A patch of β-sheet with greasy and charged side chains close together poses an awkward chemical problem: a binder has to cover the nonpolar groups without leaving buried charges or backbone groups short of partners. The target here was such a site on an acyl-CoA thioesterase from Acidobacteriota, and the binder was a 73-residue miniprotein.

Target: MSFQHPIAVRFRDLDALQHVNNAVTVTYLETARFAWWKLYLQDRPFEAEGFLIARIEVDYKKPILLTHDVRIEIHITHIGTKSFHLSYRIFDAKSGDTLARALTVQVMFDFALFTSKPLSTQAITWLESQR

Starting binder: MVTKEEFRKELEKYRDRRMKQLKGKQIIIYMSFDGIEIDLDRKENLDEYVDALFKYIGDPEFLEDYAKFLKEN

The two are predicted to dock like this:
């Protein structure tokens, strides 16, 4: 079973057309990604094995509505030496409809030194177990 | 080691393939290291992204791996 995370769509997320704003949709990806990465991090702070986002790609298929039961699936599409890539499906759990697809590139980063760093052996092992 | 020009070429090819694949696609958000929303149809934005990526992340091993991913997908 792939990872899924529910998203609580709020009235304040909507634009004048009663659709979730495209920029807000990007924040839903972050919510799901952090919840997913926290399964690995457990009680450690994000900075212990943190990352920057080098790229986000979003394909908006259908408007996201307040009435949708929104969930986000996350899949690992690539594991590099210093980075990993995720794909996302944002969908309505009531209908099964895909509302958006996305891709992000995470680059592991040492925030104290402000430079990229390799994935730890532990992180690679965990990422491989989640594929 | 991948050069900036080689990386740009691979990214352009990748963008072109994705644009063809994404029937009905309305917006591709292509964000730089600084989180800038970028319209992929504009060459200036792609150049700006590549410049920022090489300047701020700059790691040859990461860039080589990323270029390989772009080429293969």
């Amino acid at each position: 079973m792939s990872f899924q995370h529910p998203i609580a769509v709020r009235f304040r997320d909507l634009d004048a057309l009663q659709h979730v704003n495209n920029a807000v949709t990007v924040t839903y990806l972050e919510t799901a990604r952090f919840a997913w990465w926290k399964l690995y991090l457990q009680d450690r702070p994000f900075e212990a094995e943190g990352f920057l986002i080098a790229r986000i790609e979003v394909d908006y298929k259908k408007p996201i509505l307040l009435t949708h039961d929104v969930r986000i699936e996350i899949h690992i599409t690539h594991i590099g030496t210093k980075s990993f890539h995720l794909s996302y499906r944002i969908f309505d759990a009531k209908s099964g409809d895909t509302l958006a697809r996305a891709l992000t590139v995470q680059v592991m980063f040492d925030f104290a030194l402000f430079t990229s760093k390799p994935l730890s052996t532990q992180a690679i092992t965990w990422l491989e177990s989640q594929r | 080691m991948v050069t900036k020009e080689e990386f740009r070429k691979e990214l352009e090819k990748y963008r072109d393939r994705r644009m063809k694949q994404l029937k009905g696609k309305q917006i591709i958000i292509y964000m730089s290291f600084d989180g800038i929303e970028i319209d992929l149809d504009r060459k200036e934005n792609l150049d700006e992204y590549v410049d920022a990526l090489f300047k701020y992340i700059g790691d040859p091993e990461f860039l080589e791996d990323y270029a390989k991913f772009l080429k293969e997908n």

Nothing was measured in the lab, so every structure and outcome below is a computed prediction. Each trial was made on the template, the best design so far, and its changes were carried forward only if the variant ranked higher. All changes were to the binder.

## Trial 1: positions 30 and 61

Tyr30Asp and Glu61Ala altered residues that had only brushed the target, Tyr30 at Arg55 and Ile56, and Glu61 at Thr81 and Lys82. Predicted binding stayed about level, and the template stood. Asp30 formed a salt bridge with target Arg55, Ala61 made no steady contact, and binder Asp59 lost its hydrogen bond to target Ser116. Gains and losses may have cancelled.

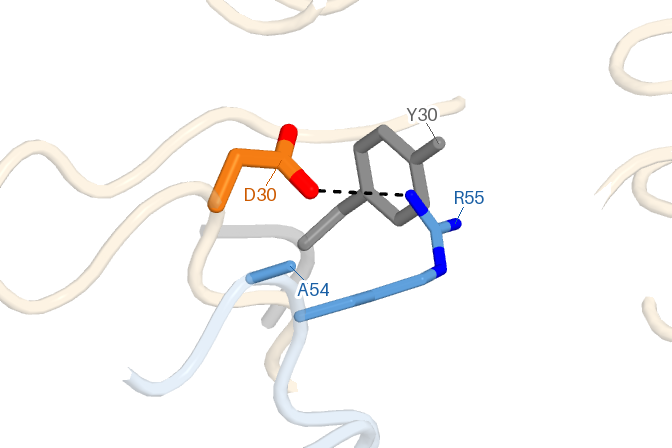
Tyr30Asp by target Ala54 and Arg55, with the old side chain gray, the new one orange and target residues blue. These views use one predicted model apiece and draw its polar contacts as dashes; only those that persist from model to model count as bonds in the text.

## Trial 2: positions 32 and 65

Ser32Met replaced a residue grazing target Ile53, and Asp65Ala one that lay against target His78 and hydrogen-bonded to it. Incorporating the pair was predicted to reduce affinity. No reliable bound arrangement emerged. Alanine cannot supply that side-chain hydrogen bond, although the bulkier methionine could also have been responsible.

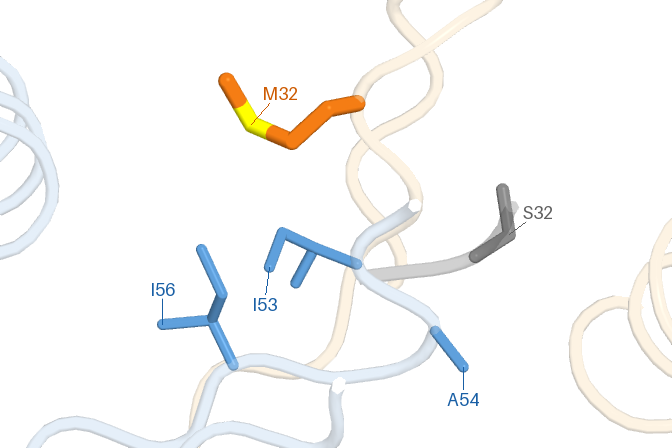
Ser32Met near target Ile53, Ala54 and Ile56.

## Trial 3: positions 61 and 62

Glu61Phe and Phe62Tyr changed neighbours in the binder's third helix. Glu61 had skimmed target Thr81 and Lys82, while Phe62 rested on Ser83, Val105 and Val107. With these changes, modelled affinity fell, and the binder's placement became uncertain. A hydroxyl may have been unwelcome against the valines, but the effect of Phe61 could not be separated.

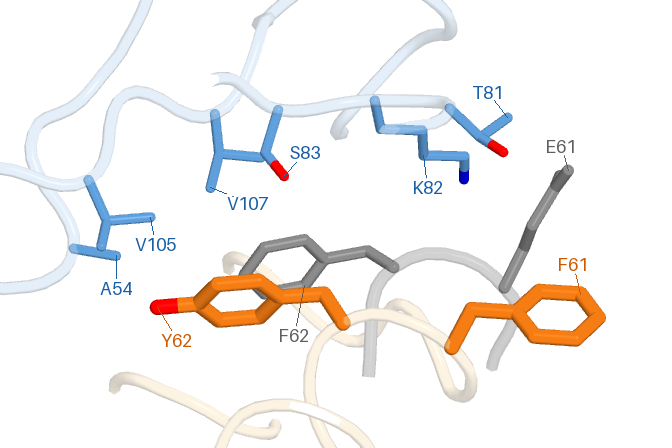
Phe62Tyr and Glu61Phe with target Lys82, Ser83, Val105 and Val107.

## Trial 4: positions 29 and 66

Ile29Leu altered a marginal contact with target Ile56, and Tyr66Arg removed a ring lying on target Val105. The computed verdict was detrimental, with no dependable model of the complex. Arginine would bring charge to a nonpolar spot, and leucine generally suits a strand less well than isoleucine, so either could have contributed.

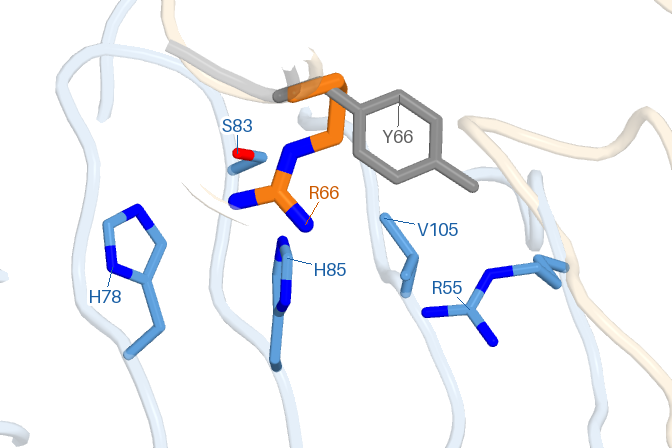
Tyr66Arg near target His78, His85 and Val105.

## Trial 5: positions 25 and 30

Lys25Leu and Tyr30Glu changed light contacts, Lys25 with target Asp59 and Tyr30 with target Arg55 and Ile56. Predicted binding moved downward, and the binder found no well-defined position. Aspartate had been tolerated at position 30, so negative charge alone was an unlikely cause. The contacts did not explain the result.

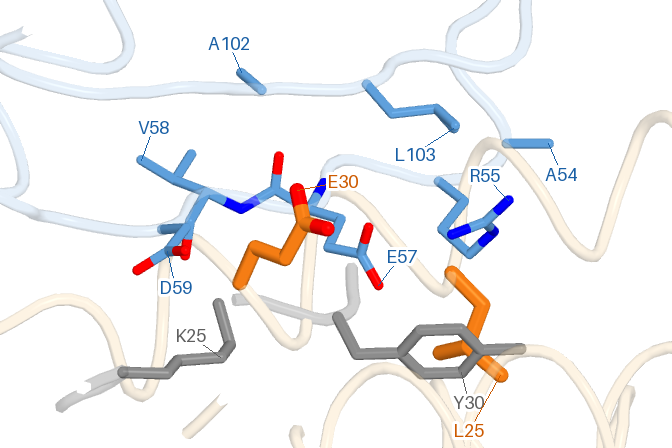
Tyr30Glu and Lys25Leu along target Arg55, Glu57 and Asp59.

## Trial 6: positions 61 and 62

Glu61His and Phe62Ile again replaced the glutamate beside target Thr81 and Lys82 and the ring on target Ser83, Val105 and Val107. Incorporating them was expected to weaken binding, and no trustworthy complex resulted. Both tyrosine and isoleucine had now lost ground at 62, suggesting a need for a flat, nonpolar ring, though each came with a ring at 61.

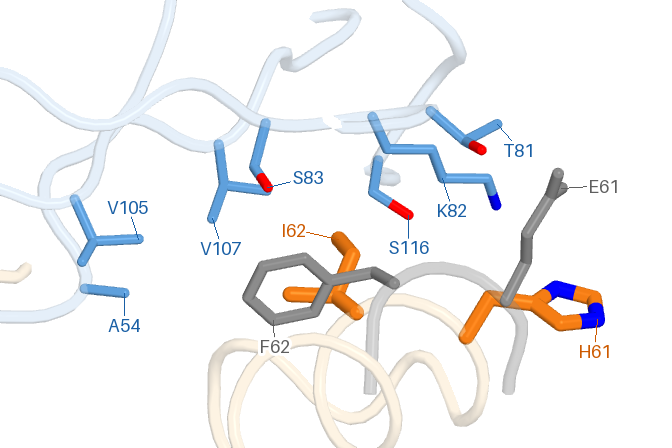
Phe62Ile and Glu61His with target Lys82, Ser83, Val105 and Val107.

## Trial 7: positions 18 and 53

Arg18Tyr replaced the salt-bridge partner of target Glu57, and Leu53Ala shortened a residue just reaching target Ala54. The binder's predicted affinity dropped, and its docking was unresolved. Losing the charge pair was a plausible cause, as was weaker support from the second helix.

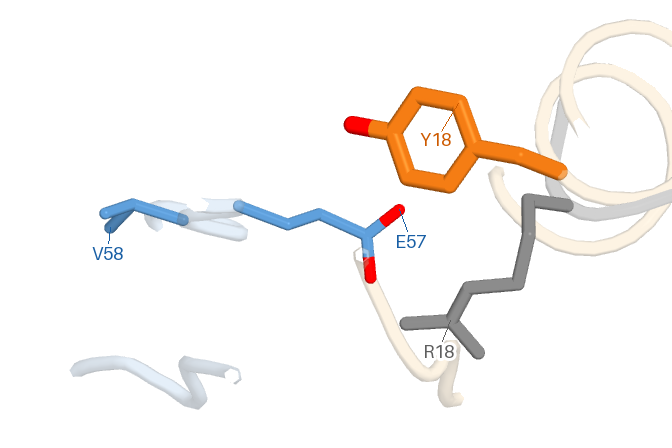
Arg18Tyr beside target Glu57 and Val58.

## Trial 8: positions 22, 33, 49 and 65

Leu22Phe, Phe33Tyr, Tyr49Lys and Asp65Ala came together. Leu22 had leaned on target Asp59 and Phe33 on target Leu52, while Tyr49 hydrogen-bonded to the target's Ala54 backbone and Asp65 to its His78. The variant was computed to be worse, without a credible bound structure. So many contacts were disturbed that none could be singled out.

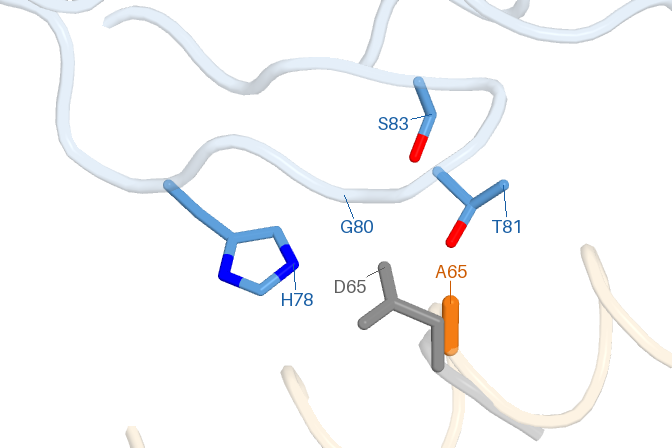
Asp65Ala near target His78, Thr81 and Ser83.

## Trial 9: positions 15 and 25

Arg15His changed a residue with no steady target contact, and Lys25Pro one at the fringe of target Asp59. Predicted binding moved upward, and this variant became the template. Pro25 settled against target Tyr60, and binder Tyr14 gained contact with target Glu57. His15 remained out of contact. Proline's ring meeting the tyrosine was the likelier source of the gain.

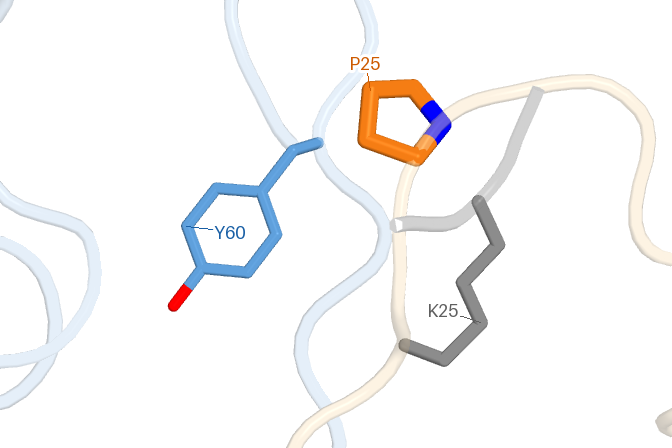
Lys25Pro next to target Tyr60.

## Trial 10: positions 25, 27, 59 and 69

This trial combined Pro25Glu, Ile27Ala, Asp59Glu and Phe69Leu. Pro25 had touched target Tyr60, and Ile27 had grazed Glu57 and Val58. Binder Asp59 had bonded to target Lys82 and Ser116, and Phe69 had covered target His85 and Leu103. Together the changes were predicted to reduce affinity sharply, leaving no convincing complex. Nonpolar contact was probably lost in several places at once.

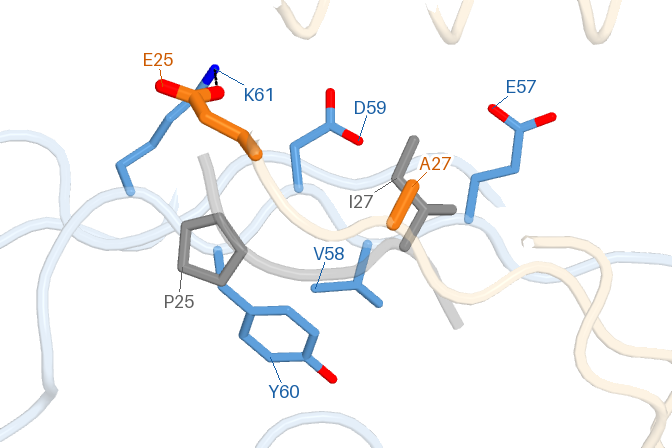
Ile27Ala and Pro25Glu along target Glu57, Val58, Asp59 and Tyr60.

## Trial 11: positions 28 and 53

Ile28Leu and Leu53Phe altered faint contacts, Ile28 with target Ile56 and Glu57, and Leu53 with target Ala54. Modelled affinity fell. Leu28 paired its backbone with target Val58 and lay against Tyr60, and Phe53 pressed on target Ala54. However, binder Tyr14 lost target Glu57, and binder Phe33 lost target Phe114. The new contacts apparently did not repay those losses.

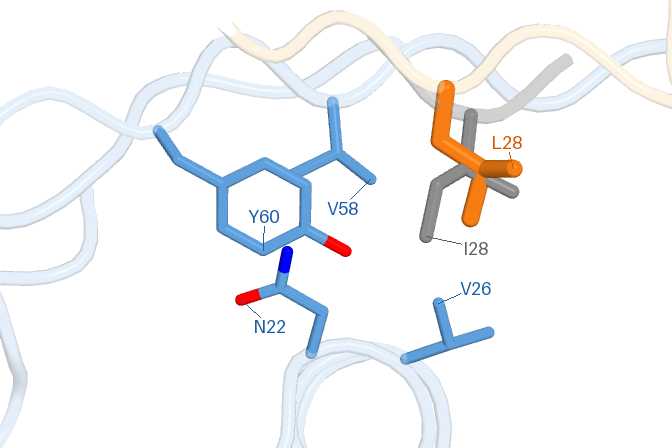
Ile28Leu among target Asn22, Val26, Val58 and Tyr60.

## Trial 12: positions 26 and 63

Gln26Asp changed a residue loosely beside target Val58, Asp59 and Tyr60, and Leu63Ile one with no steady target contact. The computed verdict was beneficial, and both were carried forward. Asp26 made a backbone hydrogen bond with target Tyr60, and binder Ile28 did likewise with target Val58. Binder Tyr56 reached target Phe114, while Ile63 stayed clear of the target. Better strand pairing probably mattered more than the new charge.

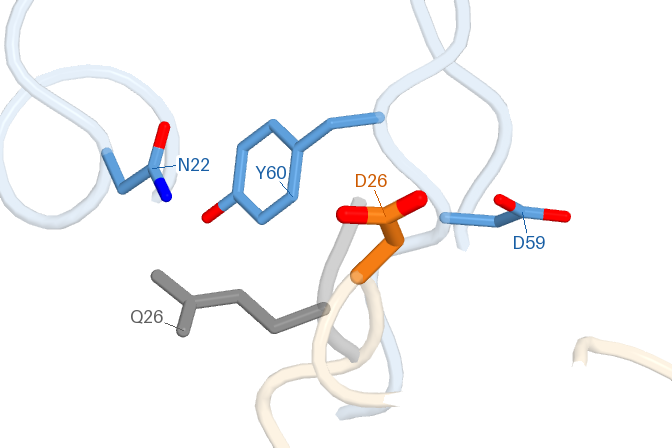
Gln26Asp by target Asn22, Asp59 and Tyr60.

## Trial 13: positions 11, 15, 25 and 26

Leu11Tyr, His15Trp, Pro25Phe and Asp26Phe introduced aromatic side chains. Leu11 had brushed target Arg55, His15 and by now Pro25 had no steady contact, and Asp26 paired with the target's Tyr60 backbone. Predicted binding rose, making this the template.

Tyr11 lay along target Arg55 and hydrogen-bonded to it, while binder Tyr14 lost target Arg55 and Glu57. Phe25 and Phe26 both made backbone hydrogen bonds with target Tyr60. Phe25 spread over the target from Tyr60 to Pro63, and Phe26 covered Asn22 and Tyr60. The backbone of binder Lys23 and Gly24 bonded to target Asp59, and Trp15 had no steady contact. Replacing proline restored a backbone NH, and the rings may have sheltered the paired strands, though no change was tested alone.

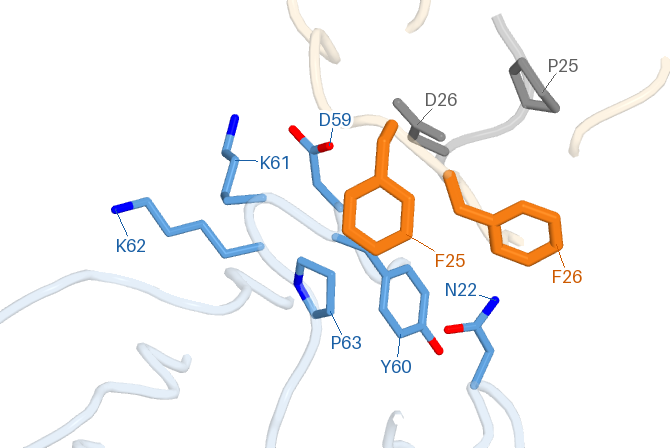
Asp26Phe and Pro25Phe with target Asn22 and the stretch from Asp59 to Pro63.

## Trial 14: positions 26, 33, 59 and 69

Phe26Leu, Phe33Ala, Asp59Phe and Phe69Trp were made together. On the target, Phe26 had contacted Asn22 and Tyr60, Phe33 Leu52 and Phe114, and Phe69 His78 and His85. Binder Asp59 had formed a salt bridge with target Lys82. Incorporating the set was predicted to cut affinity greatly, and no stable placement was found. The smaller side chains at 26 and 33 and the missing charge were all plausible causes.

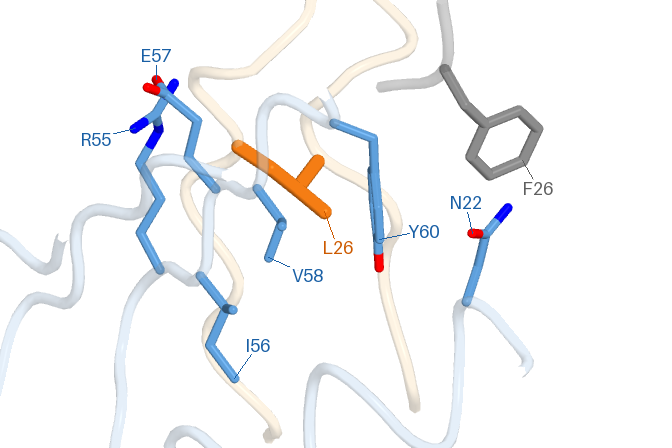
Phe26Leu near target Asn22, Val58 and Tyr60.

## Trial 15: positions 30 and 49

Tyr30Gly replaced a residue that now rested on target Val26 and Ile56 and paired with the Ile56 backbone. Tyr49Phe replaced the hydrogen-bond partner of the target's Ala54 backbone. Expected affinity fell steeply, and the complex could not be modelled reliably. Glycine may have loosened the strand and uncovered nonpolar surface, while phenylalanine lacked the bonding hydroxyl.

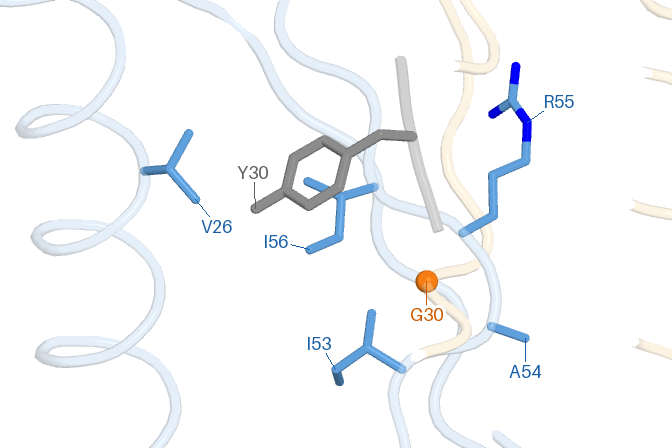
Tyr30Gly near target Val26, Arg55 and Ile56.

## Trial 16: positions 22 and 57

Leu22Ser and Ile57Val trimmed residues lying on the target, Leu22 on Glu57 and Asp59, and Ile57 on Ala54 and Val107. The computed verdict was strongly detrimental. Ser22 hydrogen-bonded to target Asp59, and Val57 kept only target Val107. The binder shifted, making some new contacts but losing the backbone bonds from its residues 23 to 25. The larger side chains had probably helped hold it in register.

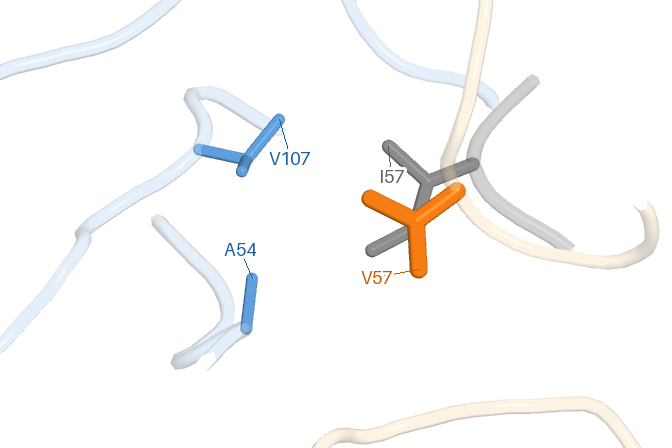
Ile57Val with target Ala54 and Val107.

## Trial 17: positions 23 and 26

Lys23Pro changed a residue whose backbone bonded to target Asp59, and Phe26Asp removed the ring on target Asn22 and Tyr60. Predicted binding moved far downward. Pro23 lost that bond and only skimmed target Asp59 and Lys61. Asp26 kept its pairing and contact with target Tyr60 and hydrogen-bonded to Asn22. Aspartate had served in an earlier template, so it was probably tolerable but poorer than phenylalanine, with proline possibly adding to the cost.

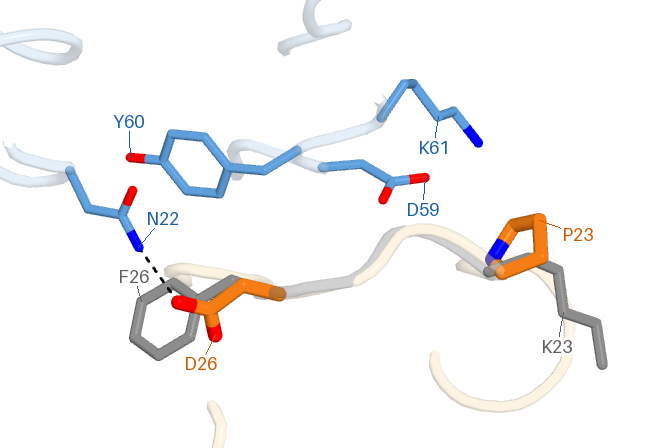
Phe26Asp and Lys23Pro with target Asn22, Asp59, Tyr60 and Lys61.

## Trial 18: positions 27 and 30

Ile27Leu changed a residue lying against target Asp59, and Tyr30Ala removed the ring on target Val26 and Ile56. Incorporating both was predicted to lower affinity markedly, and the binding geometry was left in doubt. Both substitutions tend to disfavor a strand. Aspartate had been tolerated at 30 earlier, so the ring may have mattered only once the strands were closely paired.

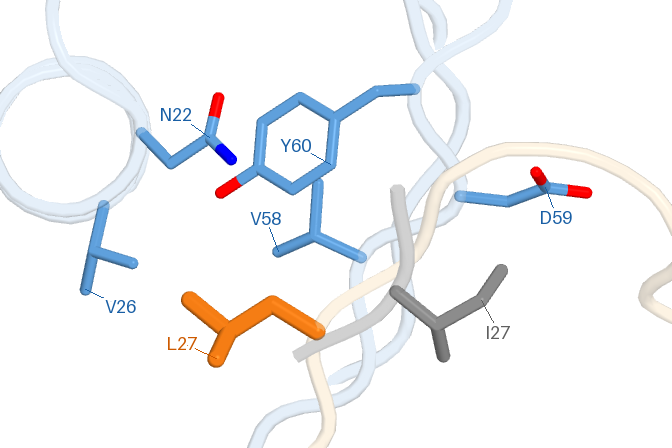
Ile27Leu near target Val58, Asp59 and Tyr60.

## What the predictions favored

The best design came from trial 13. It differed from the start by Leu11Tyr, Arg15Trp, Lys25Phe, Gln26Phe and Leu63Ile, and it ranked far higher, with a confidently predicted interface.

Final binder: MVTKEEFRKEYEKYWDRRMKQLKGFFIIIYMSFDGIEIDLDRKENLDEYVDALFKYIGDPEFIEDYAKFLKEN

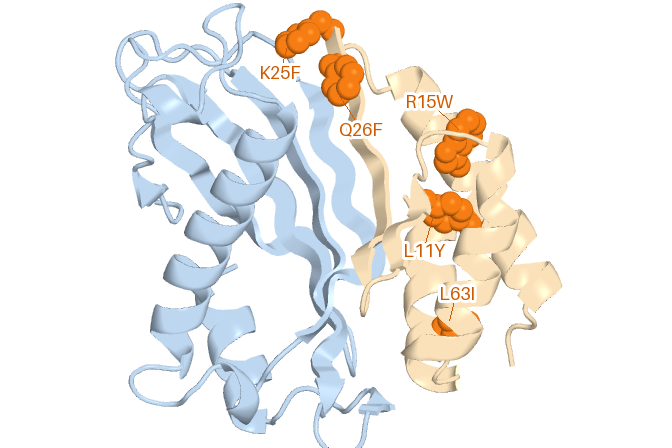
The whole final complex, with the target pale blue, the binder pale orange and side chains that differ from the start as orange spheres.

The predictions favored a binder strand paired with the target's backbone at Ile56, Val58 and Tyr60. The best design covered this pairing with aromatic rings at binder positions 25, 26 and 30 and kept isoleucines at 27 to 29. Its Leu22 and Ile57 appeared to steady the fit, while Phe33, Phe62, Tyr66 and Phe69 covered target Leu52, Phe114, Val105, Val107 and His85. Polar groups had specific partners: binder Tyr11 with target Arg55, Arg18 with Glu57, Tyr49 with the Ala54 backbone, Asp59 with Lys82, and Asp65 with His78.

Because changes always came in groups, these preferences remained inferences. The predictions argued against shrinking the nonpolar contacts, adding polarity over the target's valines, removing the polar partners, or putting proline at binder position 23. A new salt bridge or hydrogen bond did not by itself ensure better predicted binding, and the surest guide was to preserve the strand pairing together with the side chains around it.